Nanobody recognition of an SbsA Ig-like domain

The target is an SbsA Ig-like domain-containing protein from a Poribacteria bacterium, and the sequence used here may be a single domain of it. The site spans strands, loops and helical turns, and offers a mixture of glycines, threonines, hydrophobic side chains and acidic groups. All structures and binding effects described here are computed, not measured.

Target sequence: MVPPDHTSPEITGGTVFDGEEDVDPEVINGGGVIEITFSEEVSGNIALQTEGGDDVGWIGKVEGTKGTLELVKGKEIGNETTYVIKGRVADAAGNKTDVSITFTTKGKE

Starting nanobody sequence: QVQLQESGGGLVQAGGSLRLSCAVSGITSSDYRDYWYRQAPGKQRELVAIIFSSGFLFYADSAKGRFTISRDNTKNTVYLQMDNLKPEDTAVYYCNARTPRGSYWGQGTQVTVSS

This is the structural model for those sequences.
Amino acid sequence: MVPPDHTSPEITGGTVFDGEEDVDPEVINGGGVIEITFSEEVSGNIALQTEGGDDVGWIGKVEGTKGTLELVKGKEIGNETTYVIKGRVADAAGNKTDVSITFTTKGKE
Amino acid sequence: QVQLQESGGGLVQAGGSLRLSCAVSGITSSDYRDYWYRQAPGKQRELVAIIFSSGFLFYADSAKGRFTISRDNTKNTVYLQMDNLKPEDTAVYYCNARTPRGSYWGQGTQVTVSS
């Protein structure tokens, strides 16, 4: 019997670091995309939320080894605000990983 | 520990090109970003470009269409190709690497664009 795949997907990088402070909202909004990379191909969903759990409204997609959140006009992130990238992804074997990446934007100027 | 060394600056005529290099050593994290900044005399330091570990790129408006950031992972070197240079591009150019553990700066390289 072949052992089942017990290895859950891992987050290997992205546009922001978990726990990152002083993130420049002009870079994030100007780039218009937040990316997350995973250790393997995944499916699932991600969303950009406020710290309180309200959806900011960026469009989330999970394809291949990447998750992306794309800016929607009028939904720009602001200064001195904490955001959370929330989601759940799974590999083809059904091993799951909850995505929870928190970052805080810098003050104006 | 972590060291960044810029090179490739100099004096160039308007309309010309320069390629800046930033040799990076001592970074052990696979999840890091490289930045180019510049600072002209009497002005605040401004962001020029970013290359993320994923390969995603960001350019400031002043750089779009003229400057290209790239990285050679085999040499641990980040480049800034600057084309169609203008006198207003005159500045000290700094590279910066950010990791989850910290932010590290080079000493800067002077670029002077004469009319």

Numbering runs sequentially along each chain and follows no antibody scheme. At the outset, CDR1 of the nanobody meets the target's G13, T15, F17 and E20. CDR2 lies over the target's T15, V27, G30, G31 and E35, while CDR3 approaches F17. Mutations are always in the binder, and each candidate is made from and compared with the template, the best design up to that point.

The first candidate changes R to K at position 98, where the CDR3 arginine only grazes the target's F17. This mutation is predicted to improve binding and enters the template. The lysine lies against the target's F17 and E20 and forms a salt bridge with the glutamate. It probably suits this spot because its methylene chain can rest on the ring while its amine meets the acid.

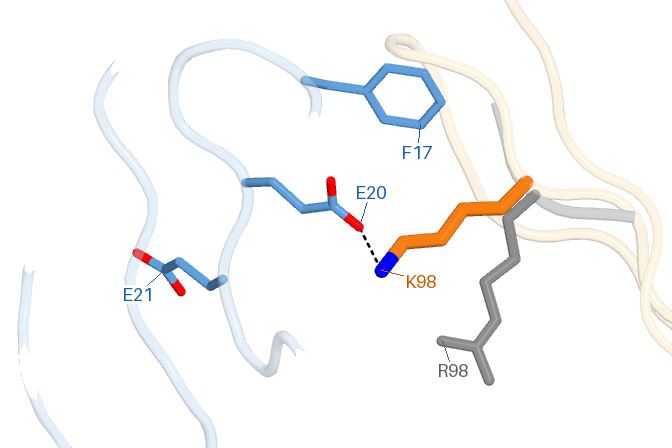
R to K at position 98 near the target's F17, E20 and E21, with the old side chain in gray, the new one in orange and target residues in blue. The close-ups each come from a single predicted structure, whose polar contacts are dashed; the description keeps to bonds found in a majority of the models.

The next candidate combines S to H at position 30, T to W at position 99 and P to I at position 100. The serine brushes the target's T12, the threonine brushes its F17, and the proline rests on that same ring. The combination is predicted to be harmful. Binder H30 finds no steady partner, W99 hardly reaches F17, and I100 keeps the proline's contact. Binder S54 gains a backbone hydrogen bond with the target's K66, but D31 loses its hold on the target's G13. The added bulk seems to buy little, though no single mutation can be blamed.

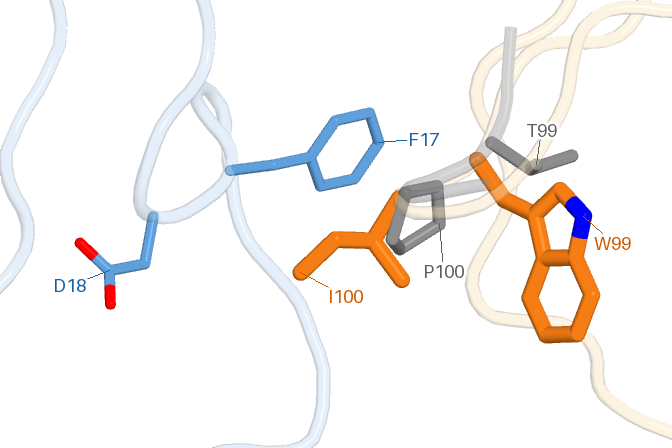
P to I at position 100 and T to W at position 99, with the target's F17 and D18.

Another candidate carries D to N at position 31, F to L at position 56 and F to Y at position 58. In the template, the aspartate lies against the target's T12, G13 and F17, binder F56 against its V33, and binder F58 against its V27, G30 and G31. Together the mutations are predicted to be helpful, and all three are kept. Binder N31 has the aspartate's partners, L56 lightly touches the target's T15, V33 and E35, and Y58 covers its V27 and G30. These contacts show no obvious gain. Removing a negative charge near an acidic target may help, but that effect is not isolated.

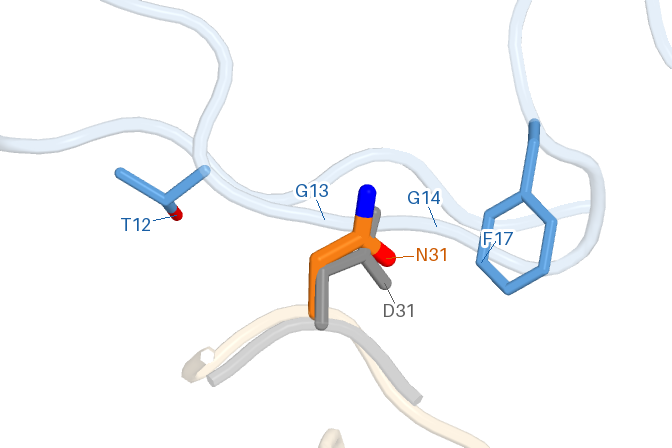
D to N at position 31, with the target's T12, G13, G14 and F17.

The changes N to F at position 31, S to D at position 54 and K to R at position 98 come next. The asparagine contacts the target's T12, G13 and F17, the serine hydrogen-bonds to E35, and the lysine touches F17 while pairing with E20. This set is predicted to impair binding severely. Binder F31 keeps the same partners. R98 pairs with the target's E20 and bonds to the backbone of E21, but no longer lies on F17. Binder D54 puts a carboxylate beside the target's E35, and this repulsion is a plausible part of the loss.

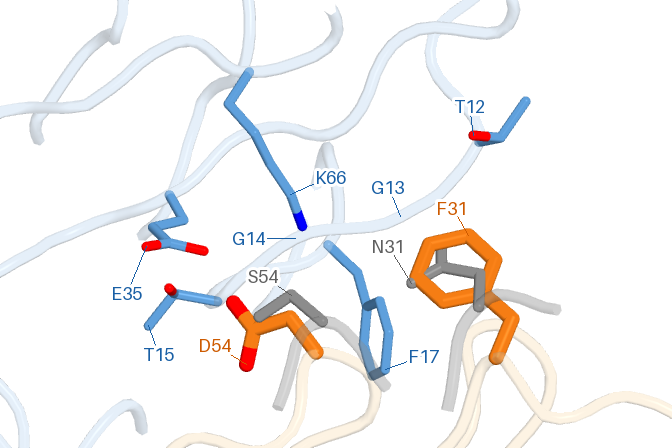
N to F at position 31 and S to D at position 54, with the target's T12, G13, G14, T15, F17, E35 and K66.

A single mutation, F to P at position 52, replaces the ring that rests on the target's T15. It is predicted to be very harmful. The proline makes no lasting contact, and binder S54 loses its hydrogen bond to the target's E35. Besides removing surface, proline restricts the backbone and may distort CDR2.

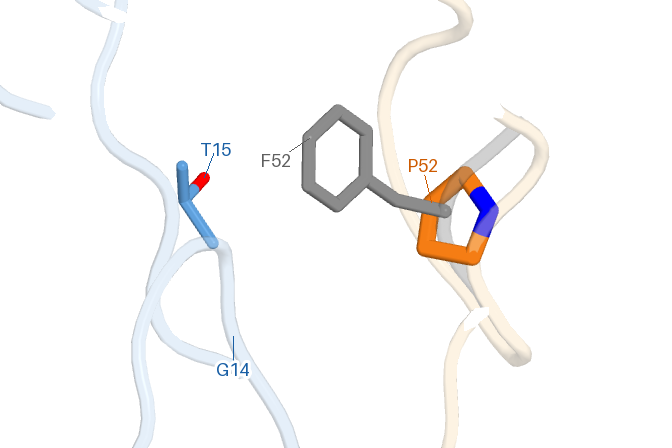
F to P at position 52, with the target's G14 and T15.

Within CDR2, one candidate joins F to D at position 52, S to V at position 54 and L to A at position 56. The phenylalanine covers the target's T15, the serine bonds to E35, and the leucine skims T15, V33 and E35. Binding is predicted to be greatly impaired. Binder D52 scarcely meets T15, A56 has no steady contact, and V54 touches the target's E35 and T37 without a hydrogen bond. Binder S53 gains a bond to the target's G14 backbone, while N31 loses contact with G13. Losing both the ring and the hydroxyl probably outweighs the gains.

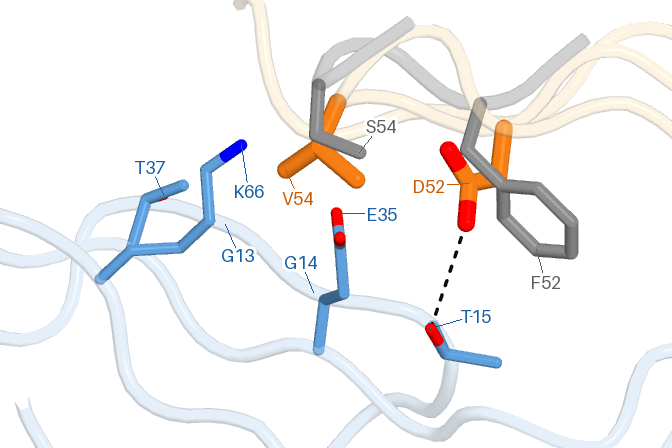
S to V at position 54 and F to D at position 52, with the target's G13, G14, T15, E35, T37 and K66.

Y to T at position 58 alters the residue lying across the target's V27 and G30. On its own, this mutation is predicted to impair binding sharply. The threonine only just reaches V27. Glycine leaves the surface of the target's helix open to a flat ring, and a short side chain apparently cannot cover it, even with a hydroxyl.

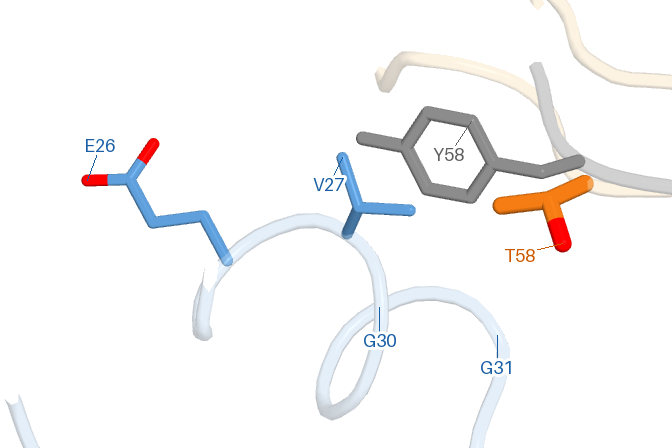
Y to T at position 58, with the target's E26, V27, G30 and G31.

The following candidate pairs N to T at position 31 with L to F at position 56. The asparagine touches the target's T12, G13 and F17, and the leucine is in light contact with its T15, V33 and E35. The pair is predicted to be strongly harmful. Binder T31 retains T12 and G13 but misses F17, while the restored F56 settles against the target's G31. Either the lost ring contact or the altered fit of CDR2 could be responsible.

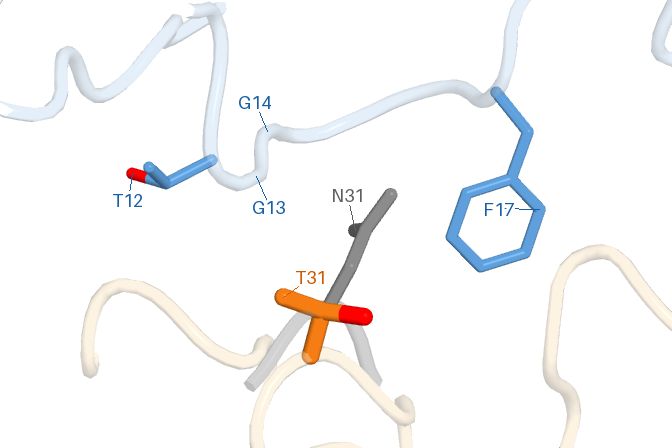
N to T at position 31, with the target's T12, G13, G14 and F17.

R to S at position 33 is tested with L to V at position 56 and P to A at position 100. The arginine bonds to the target's T15 backbone, lies on F17 and forms a salt bridge with E20. The leucine grazes the target's T15, V33 and E35, and the proline meets F17. The candidate is predicted to be highly harmful, and its placement is too uncertain for contacts to be read. The arginine is the natural suspect, since serine lacks both its reach and its charge, but the other mutations may contribute.

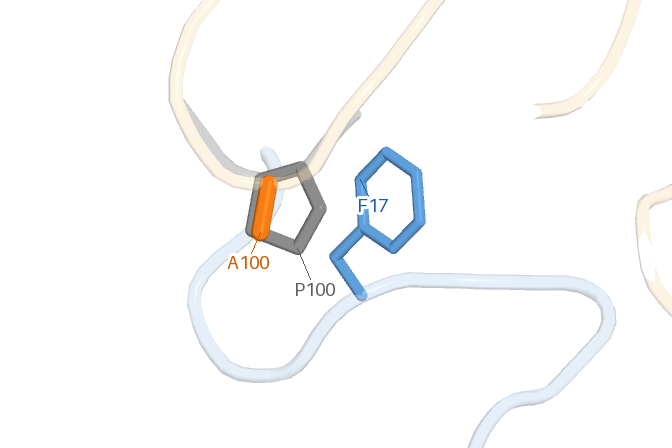
P to A at position 100 beside the target's F17, with the candidate laid onto the template's pose.

A further candidate has I to P at position 50, F to I at position 52 and T to F at position 99. The original residues respectively rest on the target's V27, cover its T15 and brush its F17. These mutations are predicted to impair binding greatly. No reliable binding arrangement emerges, perhaps because two hydrophobic supports of CDR2 change at once.

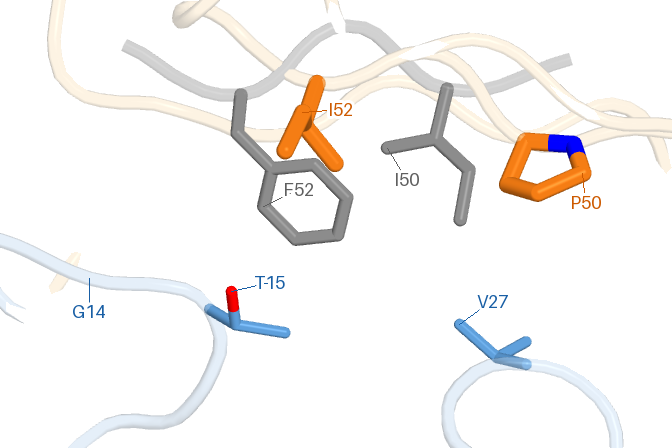
F to I at position 52 and I to P at position 50, with the target's G14, T15 and V27.

Next come N to D at position 31, L to I at position 56 and T to H at position 99. The asparagine sits against the target's T12, G13 and F17, the leucine skims its T15, V33 and E35, and the threonine just reaches F17. Collectively they are predicted to be harmful. Binder I56 fits against the target's V33 and E35, and H99 stays marginal. The restored D31 only brushes the target's T12, G13, G14 and F17. This is consistent with a preference for the neutral amide, without proving it.

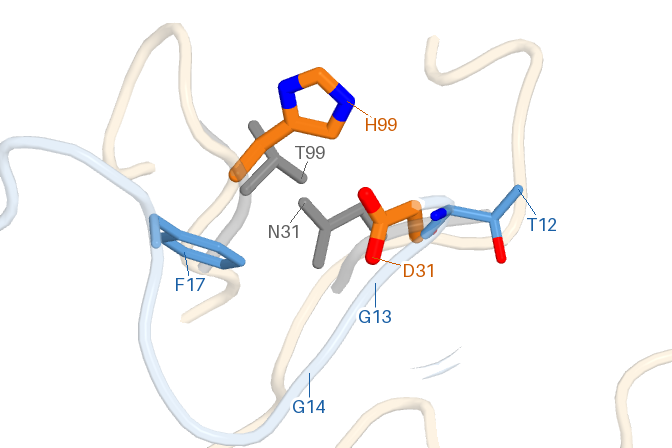
N to D at position 31 and T to H at position 99, with the target's T12, G13, G14 and F17.

Y to G at position 58 and P to G at position 100 replace residues that contact the target's V27 and G30 and its F17, respectively. A large impairment of binding is predicted, and the complex has no dependable modelled geometry. Glycine removes packing surface and loosens the backbone, so both ends of the interface probably suffer.

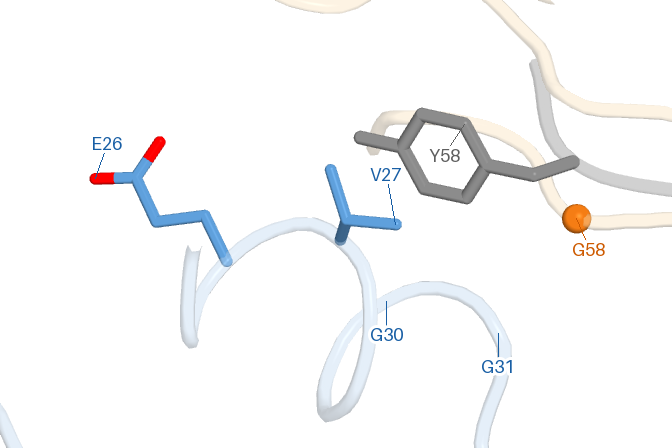
Y to G at position 58, with the target's E26, V27, G30 and G31.

F to L at position 52 exchanges the ring on the target's T15 for an aliphatic side chain. The mutation is predicted to be very harmful. Leucine still lies against T15, so the contacts do not explain the loss. The ring's breadth and flatness may matter in a way that hydrophobicity alone does not supply.

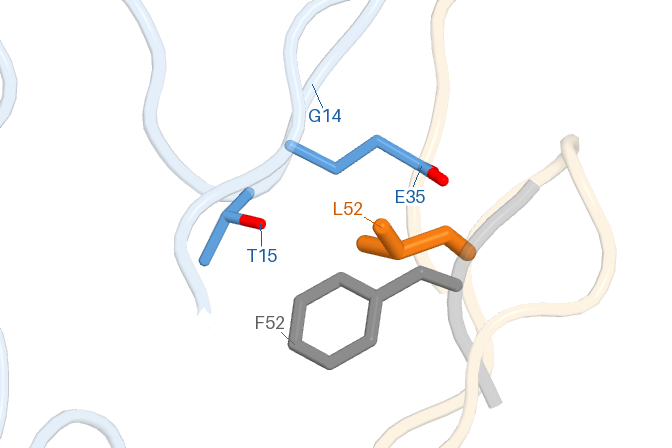
F to L at position 52, with the target's G14, T15 and E35.

F to V at position 52 is then paired with T to L at position 99. The phenylalanine rests on the target's T15, and the threonine is at the fringe of F17. Here binding is predicted to be heavily impaired, with no trustworthy placement on the target. Given the results with proline and leucine at position 52, loss of the ring is the likelier cause.

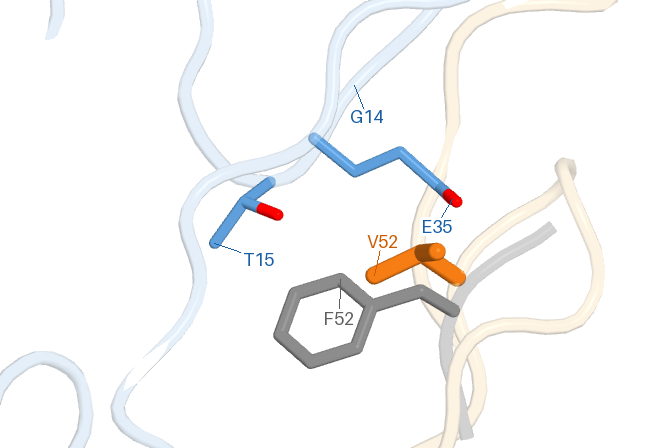
F to V at position 52, with the target's G14, T15 and E35.

S to T at position 54 changes the residue that hydrogen-bonds to the target's E35. This mutation is predicted to be helpful and joins the template. Threonine keeps the bond and also fits against the target's G14, E35 and T37, while binder S53 gains a hydrogen bond to the G14 backbone. The extra methyl group seems to fill space and steady the loop without sacrificing the hydroxyl, which the earlier valine lacks.

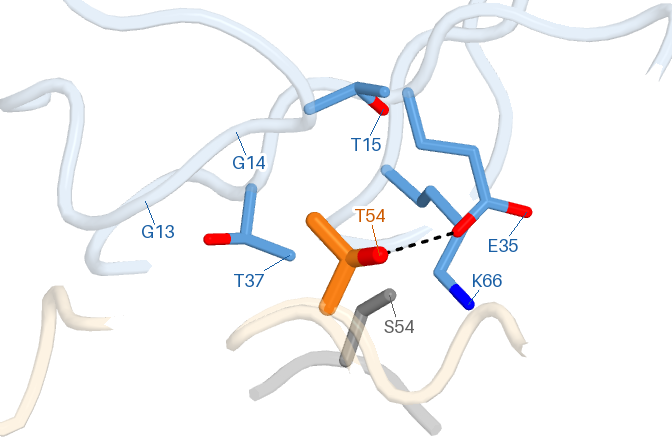
S to T at position 54, with the target's G13, G14, T15, E35, T37 and K66.

Another pairing is Y to E at position 32 with P to I at position 100. The tyrosine grazes the target's F17, and the proline lies against it. The two mutations are predicted to improve binding, and both are carried forward. Binder E32 has no steady target contact, and I100 takes over the contact with F17, so the contacts leave the gain unexplained. Isoleucine may fit the ring better, but it also appears in an earlier losing candidate and cannot be credited alone.

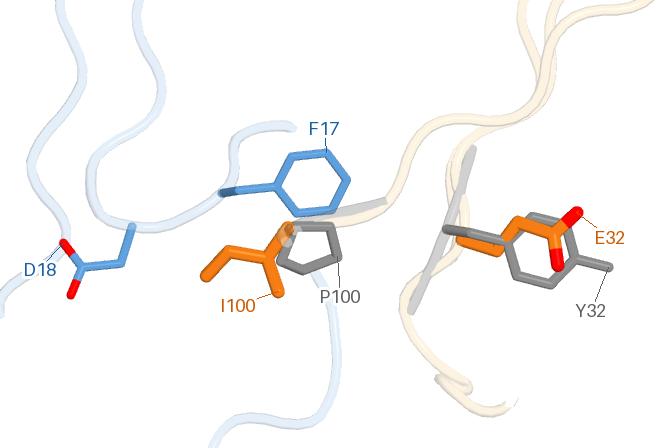
P to I at position 100 and Y to E at position 32, with the target's F17 and D18.

T to N at position 54, L to I at position 56 and Y to W at position 58 are made together. The threonine bonds to the target's E35 and also touches G14 and T37, the leucine now rests on T15 and E35, and the tyrosine covers V27 and G30. The result is predicted to be severely harmful. Binder N54 keeps its bond to E35, but it and I56 lie only against that residue, and W58 retains only the target's V27. Binder S53 also loses its bond to the target's G14. Similar chemistry in different shapes appears to loosen the whole loop's fit.

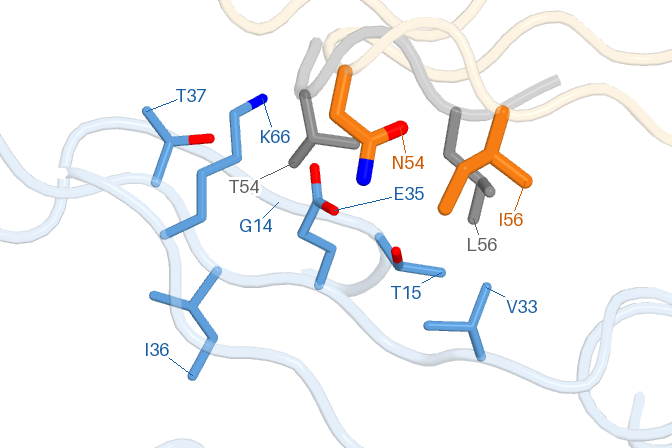
T to N at position 54 and L to I at position 56, with the target's G14, T15, V33, E35, I36, T37 and K66.

One candidate combines R to K at position 33, F to Y at position 52 and L to H at position 56. The arginine engages the target's T15 backbone, F17 and E20, the phenylalanine covers T15, and the leucine meets T15 and E35. These mutations are predicted to impair binding drastically, and the model cannot place the nanobody with any certainty. Lysine lacks arginine's flat, multiply bonding tip, and the other replacements add polar groups where nonpolar ones sit, but their shares cannot be separated.

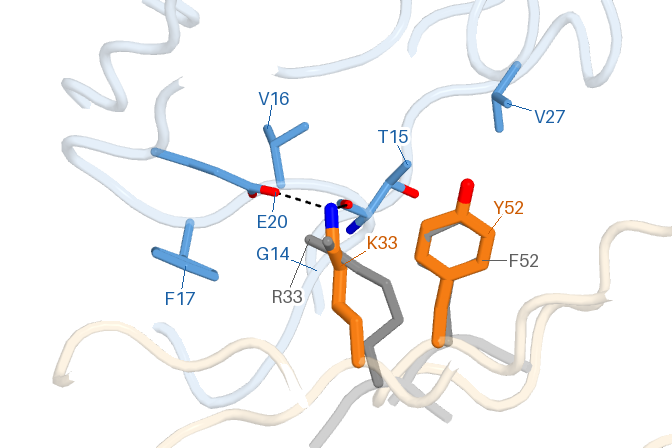
R to K at position 33 and F to Y at position 52, with the target's G14, T15, V16, F17, E20 and V27.

The best design overall is the template carrying N31, E32, T54, L56, Y58, K98 and I100. It is predicted to bind far better than the starting nanobody, and its interface is modelled with confidence.

Final nanobody sequence: QVQLQESGGGLVQAGGSLRLSCAVSGITSSNERDYWYRQAPGKQRELVAIIFSTGLLYYADSAKGRFTISRDNTKNTVYLQMDNLKPEDTAVYYCNAKTIRGSYWGQGTQVTVSS

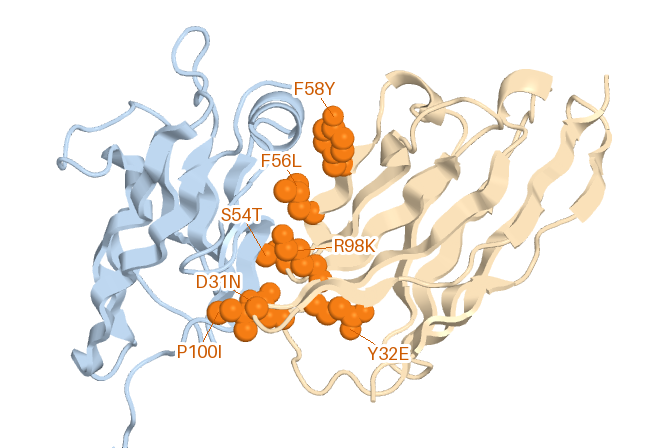
The final complex, with the target in pale blue, the binder in pale orange and side chains that differ from the start as orange spheres.

Around the target's F17 and E20, the predictions favor side chains that offer both packing surface and positive charge, namely K98 and R33 of the binder, the latter also bonding to the target's T15 backbone. Binder N31 and I100 complete the surroundings of the ring. The evidence for R33, N31 and I100 comes only from combined mutations, as does that for I50 and L56.

In CDR2, the predictions favor phenylalanine at position 52 over the target's T15, and tyrosine at position 58 across its V27 and G30, supported by hydrophobic I50 and L56. At position 54 they favor threonine, which bonds to the target's E35 while filling the space beside G14 and T37. They argue against replacing the ring at position 52 or shrinking the one at 58, and, less directly, against an acid beside the target's E35, the loss of binder R33, or extra bulk at position 99, which adds no firm contact in any candidate.